The target was a transglycosylase SLT domain-containing protein from Callevirus, possibly a single domain of it. The binder's site was mostly helical, running from a hydrophobic stretch near the target's N-terminus across helices that mix charged and nonpolar side chains to an adjoining loop. All structures and binding outcomes here came from computational prediction, and none was measured.

Target sequence: MRLFILLSVVLFSVESHAADLDKIIEALKYIESNNNPDAIGDNGRSFGILQIQKACVKDVNRRFGTSYRHKDMFNVECAEEVFKLYATIGIERYLKKYGKSPTAEVIVRNHNGGVYQGYKIEATKGYYRKYKKVREKLDSRIN

The starting design, an 83-residue minibinder, was the first baseline: SAEEEDAGLSEEEKRQRRLNGVAALALLRAGPPAEGESDEERLKKVKKKIRNIKKLPPEKVEELSKNSLEELKEKALRLFTPQ

Predicted complex (target, then binder):
């Protein structure tokens, strides 16, 4: 059916994002905390290697039926899971609005500015430029 | 916010959206299908990703683990409908 064909294209896009998310997470761990799982920033509001705020954790729990606590963001695996779940909210909203998969730029800017409007906020462009610089450095190491 | 997105959905619609999101996460964590990978091998990998989600209730893990690969893909696609 027409919906099934369109959904098959979207599903292929979802499956191809996995490698991009792992690369994004690697760079953001460096940017957000210099790879420090014990980091606390933003006047005590941001926890862990990815500097995740309580509101992000609450959104993830509500949306996916999970039970993360904000303090679980000090655990690297939990932080990565919450990042990926939160990114999924943004990917869904972007797909609904534009009919295509978001780029890495959208996902990165949404981490800085929130999954609802981060990619539209002018200030998050600088965050993405920082991401690209870090990604280039990391990519040259891996070859 | 997440509360605004829940407005107007029945409890069953919210439950299904949560399961759809977890299926999408599992497919994302499993990564692209490997060259030559069978559907059985793909399903096994995806099920492992579901089991390894640290804060998902066990009953949801059990429910999703009973799905075929095609059922998991359909759940993920429902989350990403462009409308």
């Amino acid at each position: 059916m027409r919906l099934f064909i369109l959904l098959s294209v979207v599903l292929f896009s979802v499956e191809s994002h996995a490698a991009d998310l792992d690369k994004i997470i690697e760079a953001l761990k460096y940017i957000e905390s210099n790879n420090n799982p014990d980091a606390i920033g933003d006047n005590g509001r941001s926890f862990g290697i990815l500097q995740i705020q309580k509101a992000c954790v609450k959104d993830v729990n509500r949306r996916f039926g999970t039970s993360y606590r904000h303090k679980d963001m000090f655990n690297v695996e939990c932080a990565e899971e919450v990042f990926k779940l939160y990114a999924t909210i943004g990917i869904e909203r972007y797909l609904k609005k534009y009919g295509k998969s978001p780029t890495a730029e959208v996902i990165v800017r949404n981490h800085n500015g929130g999954v609802y409007q981060g990619y539209k906020i002018e200030a998050t462009k600088g965050y993405y430029r920082k991401y690209k610089k870090v990604r280039e450095k990391l990519d040259s190491r891996i070859n | 916010s997440a509360e605004e997105e829940d407005a107007g959905l029945s409890e069953e619609e919210k439950r299904q959206r949560r399961l759809n999101g977890v299926a999408a996460l599992a497919l994302l964590r499993a990564g692209p299908p490997a060259e030559g990978e069978s559907d059985e091998e793909r399903l096994k990998k995806v099920k492992k990703k579901i089991r390894n989600i640290k804060k998902l209730p066990p009953e949801k893990v059990e429910e999703l683990s009973k799905n075929s690969l095609e059922e998991l893909k359909e759940k993920a696609l429902r989350l990403f409908t462009p409308q």

The first variant was K73→L in binder helix 5, where the lysine lay against target L11. Computed binding was about the same, and the substitution was not kept. The variant could not be placed reliably on the target, so the leucine's contacts were unknown.

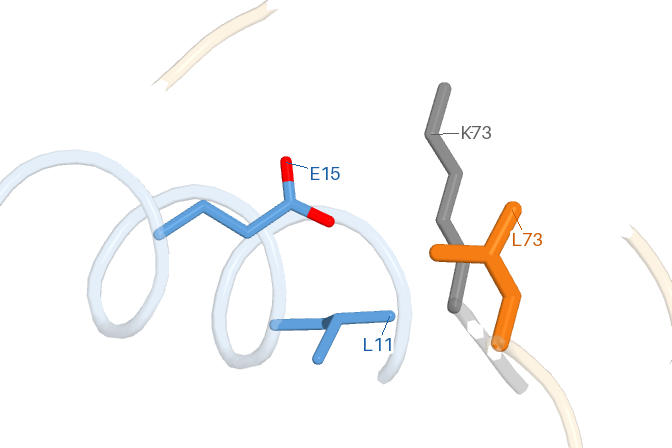
Binder K73→L beside target L11 and E15, with the old side chain gray, the new one orange and target residues blue. Throughout, dashed lines are the polar contacts of just the one model drawn; the text goes by what most predictions agree on, which may be fewer bonds.

K54→P changed a binder loop lysine that touched target E77, C78 and E81, forming a salt bridge to E77 and a hydrogen bond from its backbone to E81. Predicted affinity decreased, and no dependable pose emerged. Proline has neither a positive charge nor a backbone NH, so it probably forfeited both polar interactions.

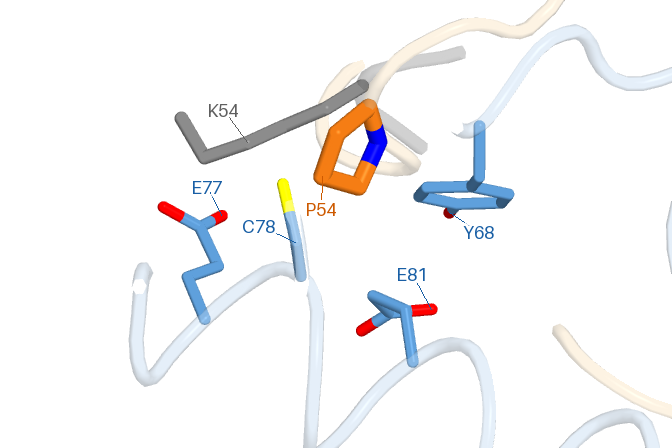
Binder K54→P with target Y68, E77, C78 and E81.

In binder helix 5, L77→A shortened a leucine that rested on target L7, V10 and L11. This was predicted to impair binding. The binder's placement became uncertain, but a likely cause was that alanine covered too little of a hydrophobic patch on which this baseline relied.

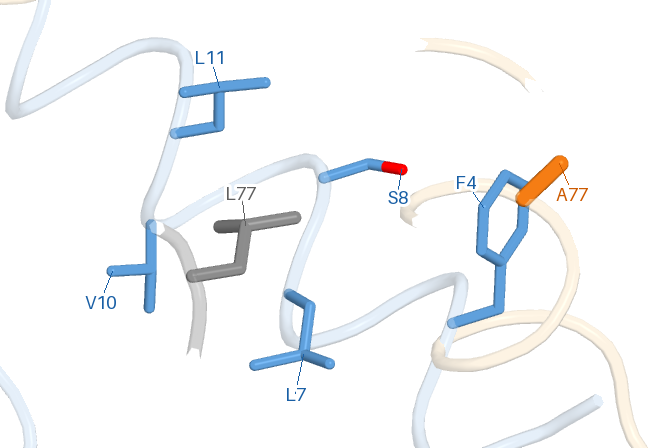
Binder L77→A, overlaid on the baseline pose, with target F4, L7, S8, V10 and L11.

K55→A/L79→E altered two separate regions. Binder K55 touched target S67 and Y68, shared a backbone hydrogen bond with S67, and paired with D72 while lying near the like-charged R69; binder L79 leaned on target E92. Computed binding went down, with no trustworthy pose. A glutamate next to E92 could have been repelled, although the two effects could not be separated.

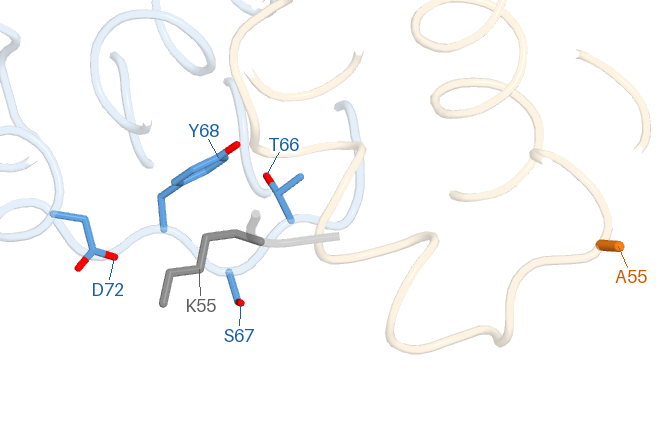
Binder K55→A, overlaid on the baseline pose, with target T66, S67, Y68 and D72.

Q83→H replaced the binder's C-terminal residue, which had no persistent contact with the target. Predicted affinity was essentially unchanged. Histidine found no lasting partner either, as might be expected of a free chain end, and the starting design remained the baseline.

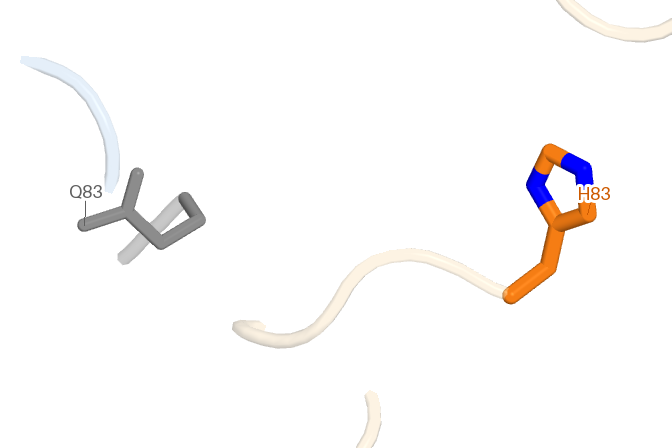
Binder Q83→H, with the old binder overlaid on the new pose and no target residue near enough to draw.

L25→F, in binder helix 2, enlarged a side chain that sat against target K84 and L85. The modelled interface improved greatly, and this variant became the baseline. Phenylalanine kept the same partners, suggesting that its broad ring fitted the surface of L85 and the aliphatic stem of K84 more fully. Elsewhere, binder L28 reached target I91, and binder R29 gained a hydrogen bond to the target A18 backbone and a salt bridge to D22. Binder K55 lost its bridge to target D72.

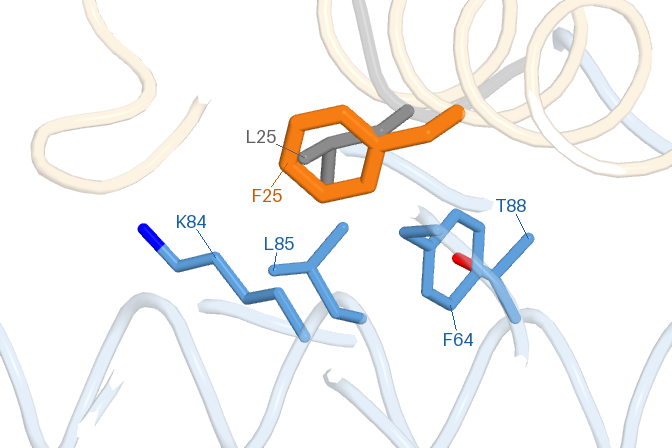
Binder L25→F with target F64, K84, L85 and T88.

One helical turn along, R29→V removed the arginine that bonded to target A18 and D22 but also pressed against the positively charged K84. Computed binding went up, and V29 joined F25 in the baseline. Valine retained only the packing against K84. Relief of charge repulsion, with a compact nonpolar group beside the lysine's stem, apparently outweighed the lost polar bonds.

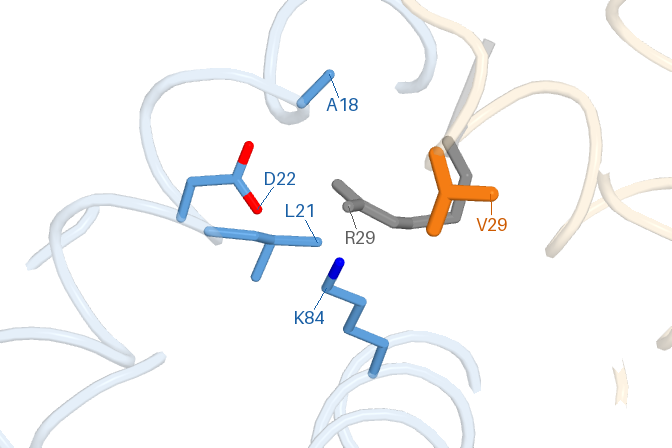
Binder R29→V with target A18, L21, D22 and K84.

I53→N changed a binder loop residue that only grazed target T66, Y68 and E81. Predicted affinity decreased sharply. Although asparagine formed a hydrogen bond to E81, the packing of helix 2 was rearranged: binder V22, F25 and L28 lost contact with target F64, K84 and I91, respectively, while F25 picked up E81 and L28 picked up A18. The isoleucine may have supported the binder's shape or seating in a way that a polar residue could not.

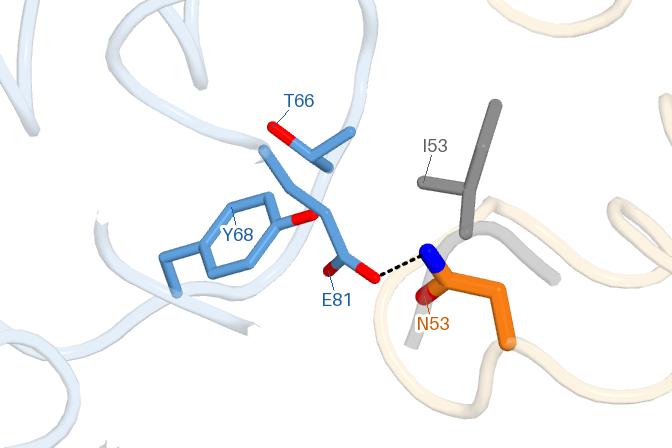
Binder I53→N with target T66, Y68 and E81.

In binder helix 1, E3→H replaced a glutamate lying against target R62. Computed binding held level, and the baseline stood. Histidine only brushed R62, while the backbone of binder A2 gained a hydrogen bond to that arginine, perhaps offsetting a small loss.

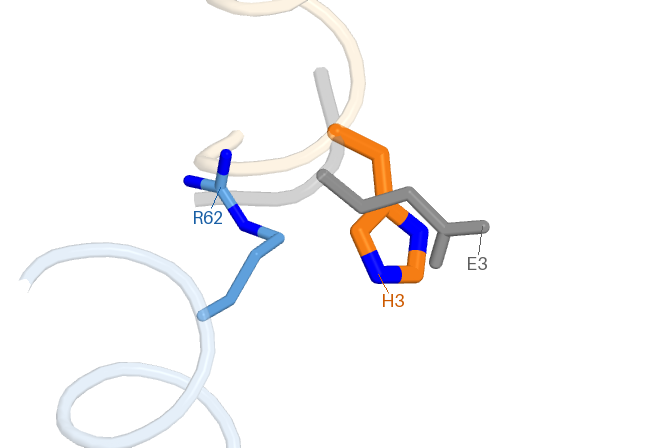
Binder E3→H with target R62.

K55→G removed a side chain that lay on target S67 and Y68, close to the positive R69, at a position whose backbone bonded to S67. The substitution was computed to be neutral and was not adopted. Glycine preserved the S67 hydrogen bonds and added one from its backbone to Y68, suggesting that the main chain did much of the work here.

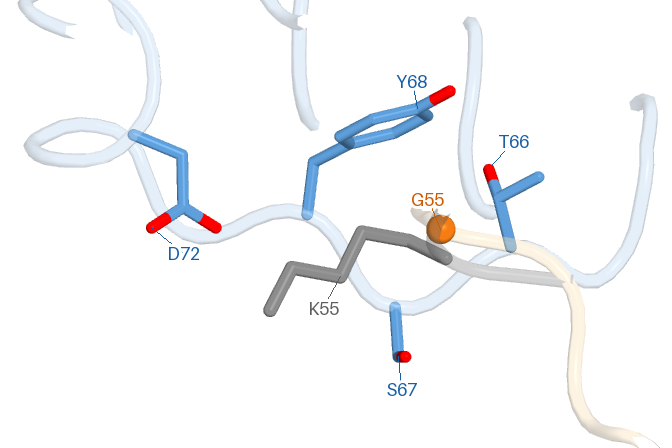
Binder K55→G with target T66, S67, Y68 and D72.

Next came L77→K/T81→S. In this baseline binder L77 packed only against target L7, and binder T81 had slight contact with target L7 and K96. Predicted affinity hardly moved, and neither substitution was kept. Lysine lay along target L7, S8 and L11, where its methylene chain plausibly stood in for leucine, and serine stayed as peripheral as threonine had been.

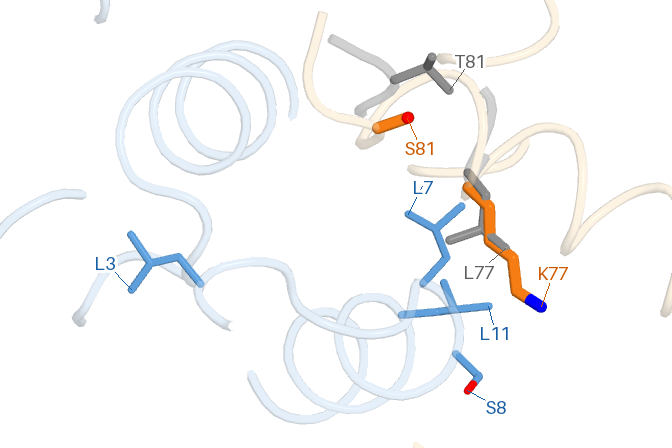
Binder L77→K/T81→S with target L3, L7, S8 and L11.

L77→A was then tried on the baseline carrying F25 and V29, trimming the leucine that contacted target L7. This time computed binding stayed about the same, and leucine was retained. Alanine still touched L7. Since the same substitution had been unfavorable in the starting design, the changes in helix 2 may have reduced the binder's dependence on this side chain.

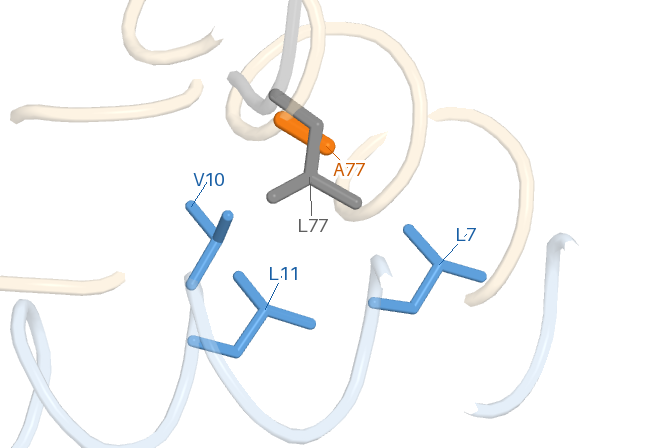
Binder L77→A with target L7, V10 and L11.

R17→E reversed a charge in binder helix 2, where arginine formed a salt bridge with target E92 but sat near the positive R63 and K96. The modelled interface was no better or worse, so R17 stayed. Glutamate made only marginal contact with R63 and formed no salt bridge. Losing an attraction and the repulsions together may have left little net change.

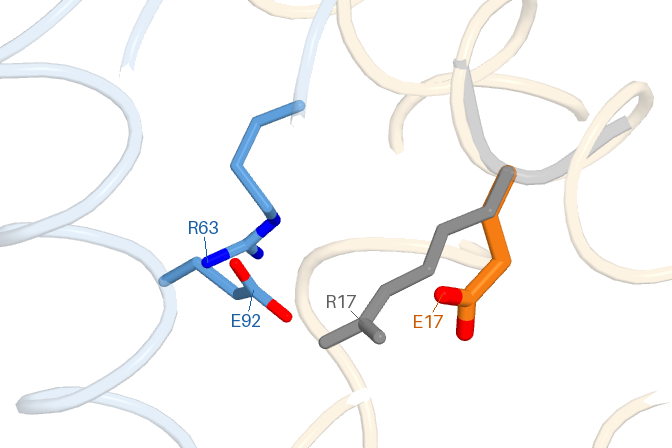
Binder R17→E with target R63 and E92.

F25→I/L27→R replaced both the ring resting on target K84 and L85 and a leucine that just reached target L11 and E15. The pair was computed to be strongly unfavorable, and the binder had no well-defined position. Loss of the ring was a plausible cause, given the earlier L25→F result, and β-branched isoleucine might fit poorly there. A penalty from the arginine could not be excluded.

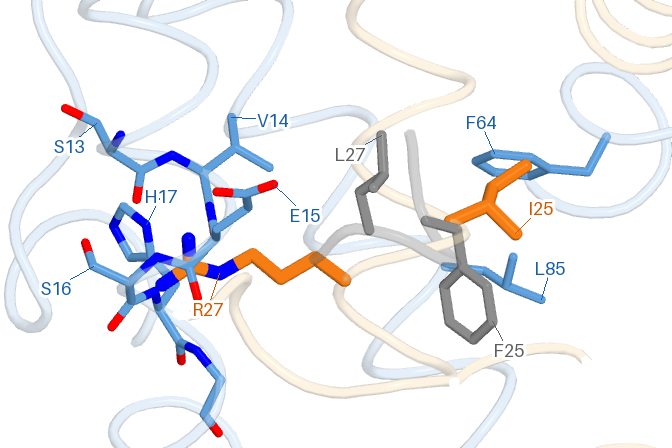
Binder F25→I/L27→R, overlaid on the baseline pose, with target S13 through A18, F64 and L85.

E5→W exchanged a helix 1 glutamate that formed salt bridges with target R63 and R93. There was no appreciable change in predicted affinity, and the glutamate was kept. Tryptophan lay against target R62 and R63, so packing between its ring and the arginines may have roughly repaid the lost charge pairing.

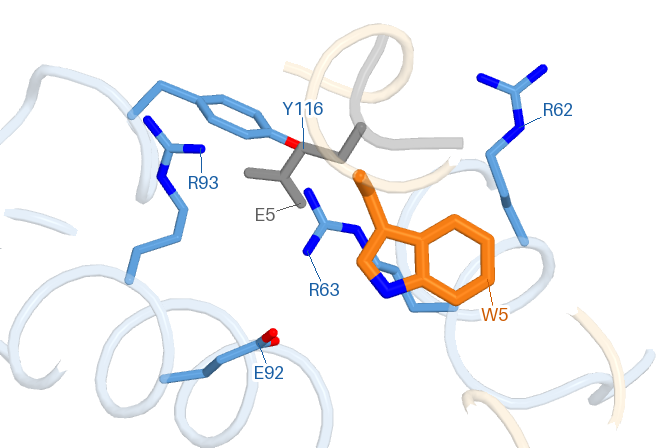
Binder E5→W with target R62, R63, E92, R93 and Y116.

N52→W/K73→H altered a helix 3 asparagine at the fringe of target E81 and the lysine on target L11. Computed binding remained similar, leaving the baseline in place. Histidine kept the L11 contact, and tryptophan, despite its bulk, scarcely met E81. Neither seemed to offer the target much that was new.

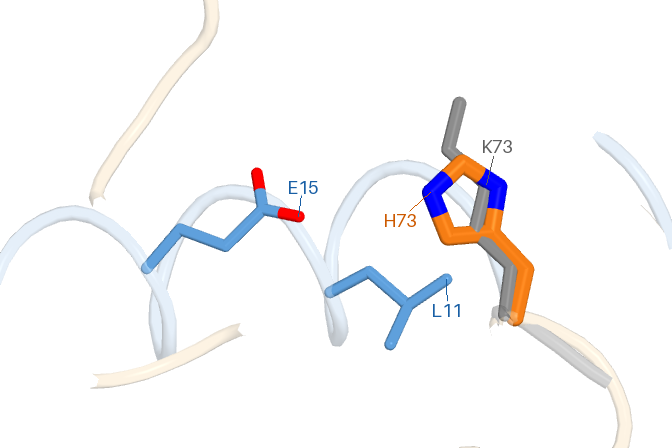
Binder K73→H with target L11 and E15.

In F25→S/K73→M, the affected binder residues were the phenylalanine on target K84 and L85 and, again, the lysine on target L11. The modelled interface deteriorated severely, and no reliable contacts could be read. Because leucine and histidine had been tolerated at position 73, the likelier cause was small, polar serine leaving the ring's packing surface uncovered, though it was not tested alone.

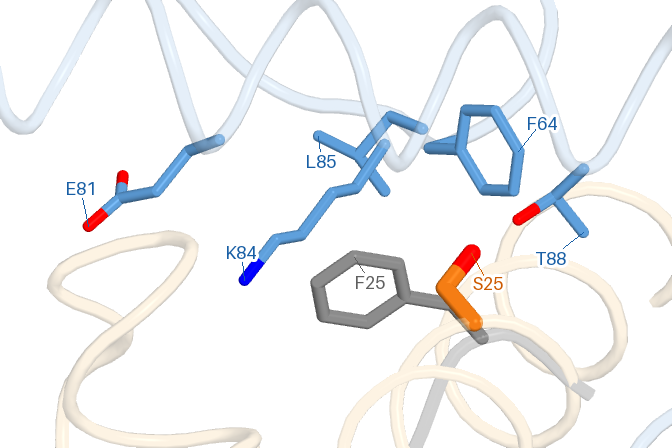
Binder F25→S, overlaid on the baseline pose, with target F64, E81, K84, L85 and T88.

L27→F/N52→G changed two lightly engaged binder residues, the leucine near target L11 and E15 and the asparagine near target E81. Predicted affinity increased, and both were carried forward. Phenylalanine now packed against L11 and E15, while glycine remained at the margin of E81. Binder E5 also gained a salt bridge to target R62 and a hydrogen bond and packing with Y116, as binder A2, E3 and K54 lost contacts with target Y116, R62 and C78, respectively. The larger ring may have closed a gap, but its contribution was not isolated from that of glycine.

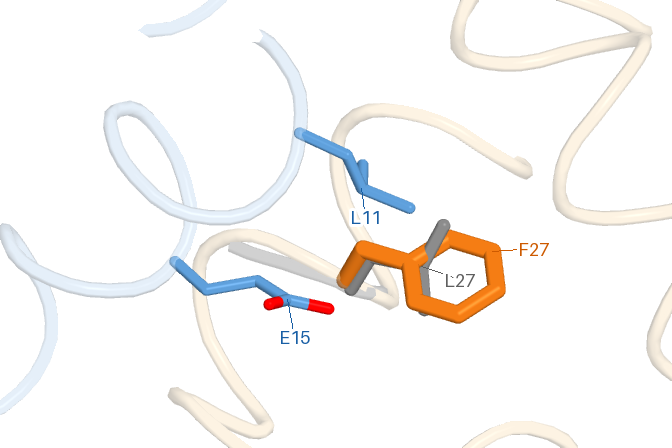
Binder L27→F with target L11 and E15.

The best design overall carried L25→F/L27→F/R29→V/N52→G. Its computed binding was far better than that of the starting design, and its interface was predicted with confidence.

Final sequence: SAEEEDAGLSEEEKRQRRLNGVAAFAFLVAGPPAEGESDEERLKKVKKKIRGIKKLPPEKVEELSKNSLEELKEKALRLFTPQ

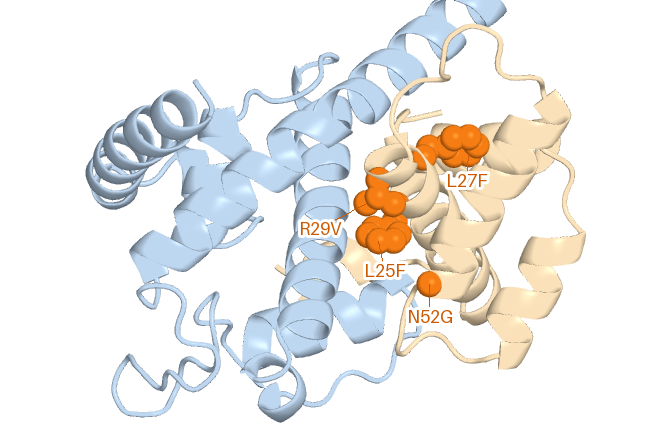
The whole final complex, with the target pale blue, the binder pale orange and side chains that differ from the start as orange spheres.

Taken together, the predictions favored a binder with nonpolar contacts along helix 2. The clearest preferences were phenylalanine at position 25, against target K84 and L85, and valine over arginine at position 29, beside K84. Phenylalanine at 27, on target L11 and E15, was favored in combination with glycine at 52. Binder V22 on target F64, and binder L28 and F80 around target V14 and I91, extended this hydrophobic surface but were never varied. At the polar edges, the favored design paired binder K54 with target E77 and E81, the backbone at binder position 55 with target S67, and acidic helix 1 residues with target R62, R63 and R93.

Binder positions 3, 5, 17, 73 and 83 tolerated the substitutions tried, as did 77 once F25 and V29 were present. The predictions argued against proline at 54, asparagine in place of the hydrophobic I53, the K55→A/L79→E pair, and combinations that removed the aromatic ring from position 25.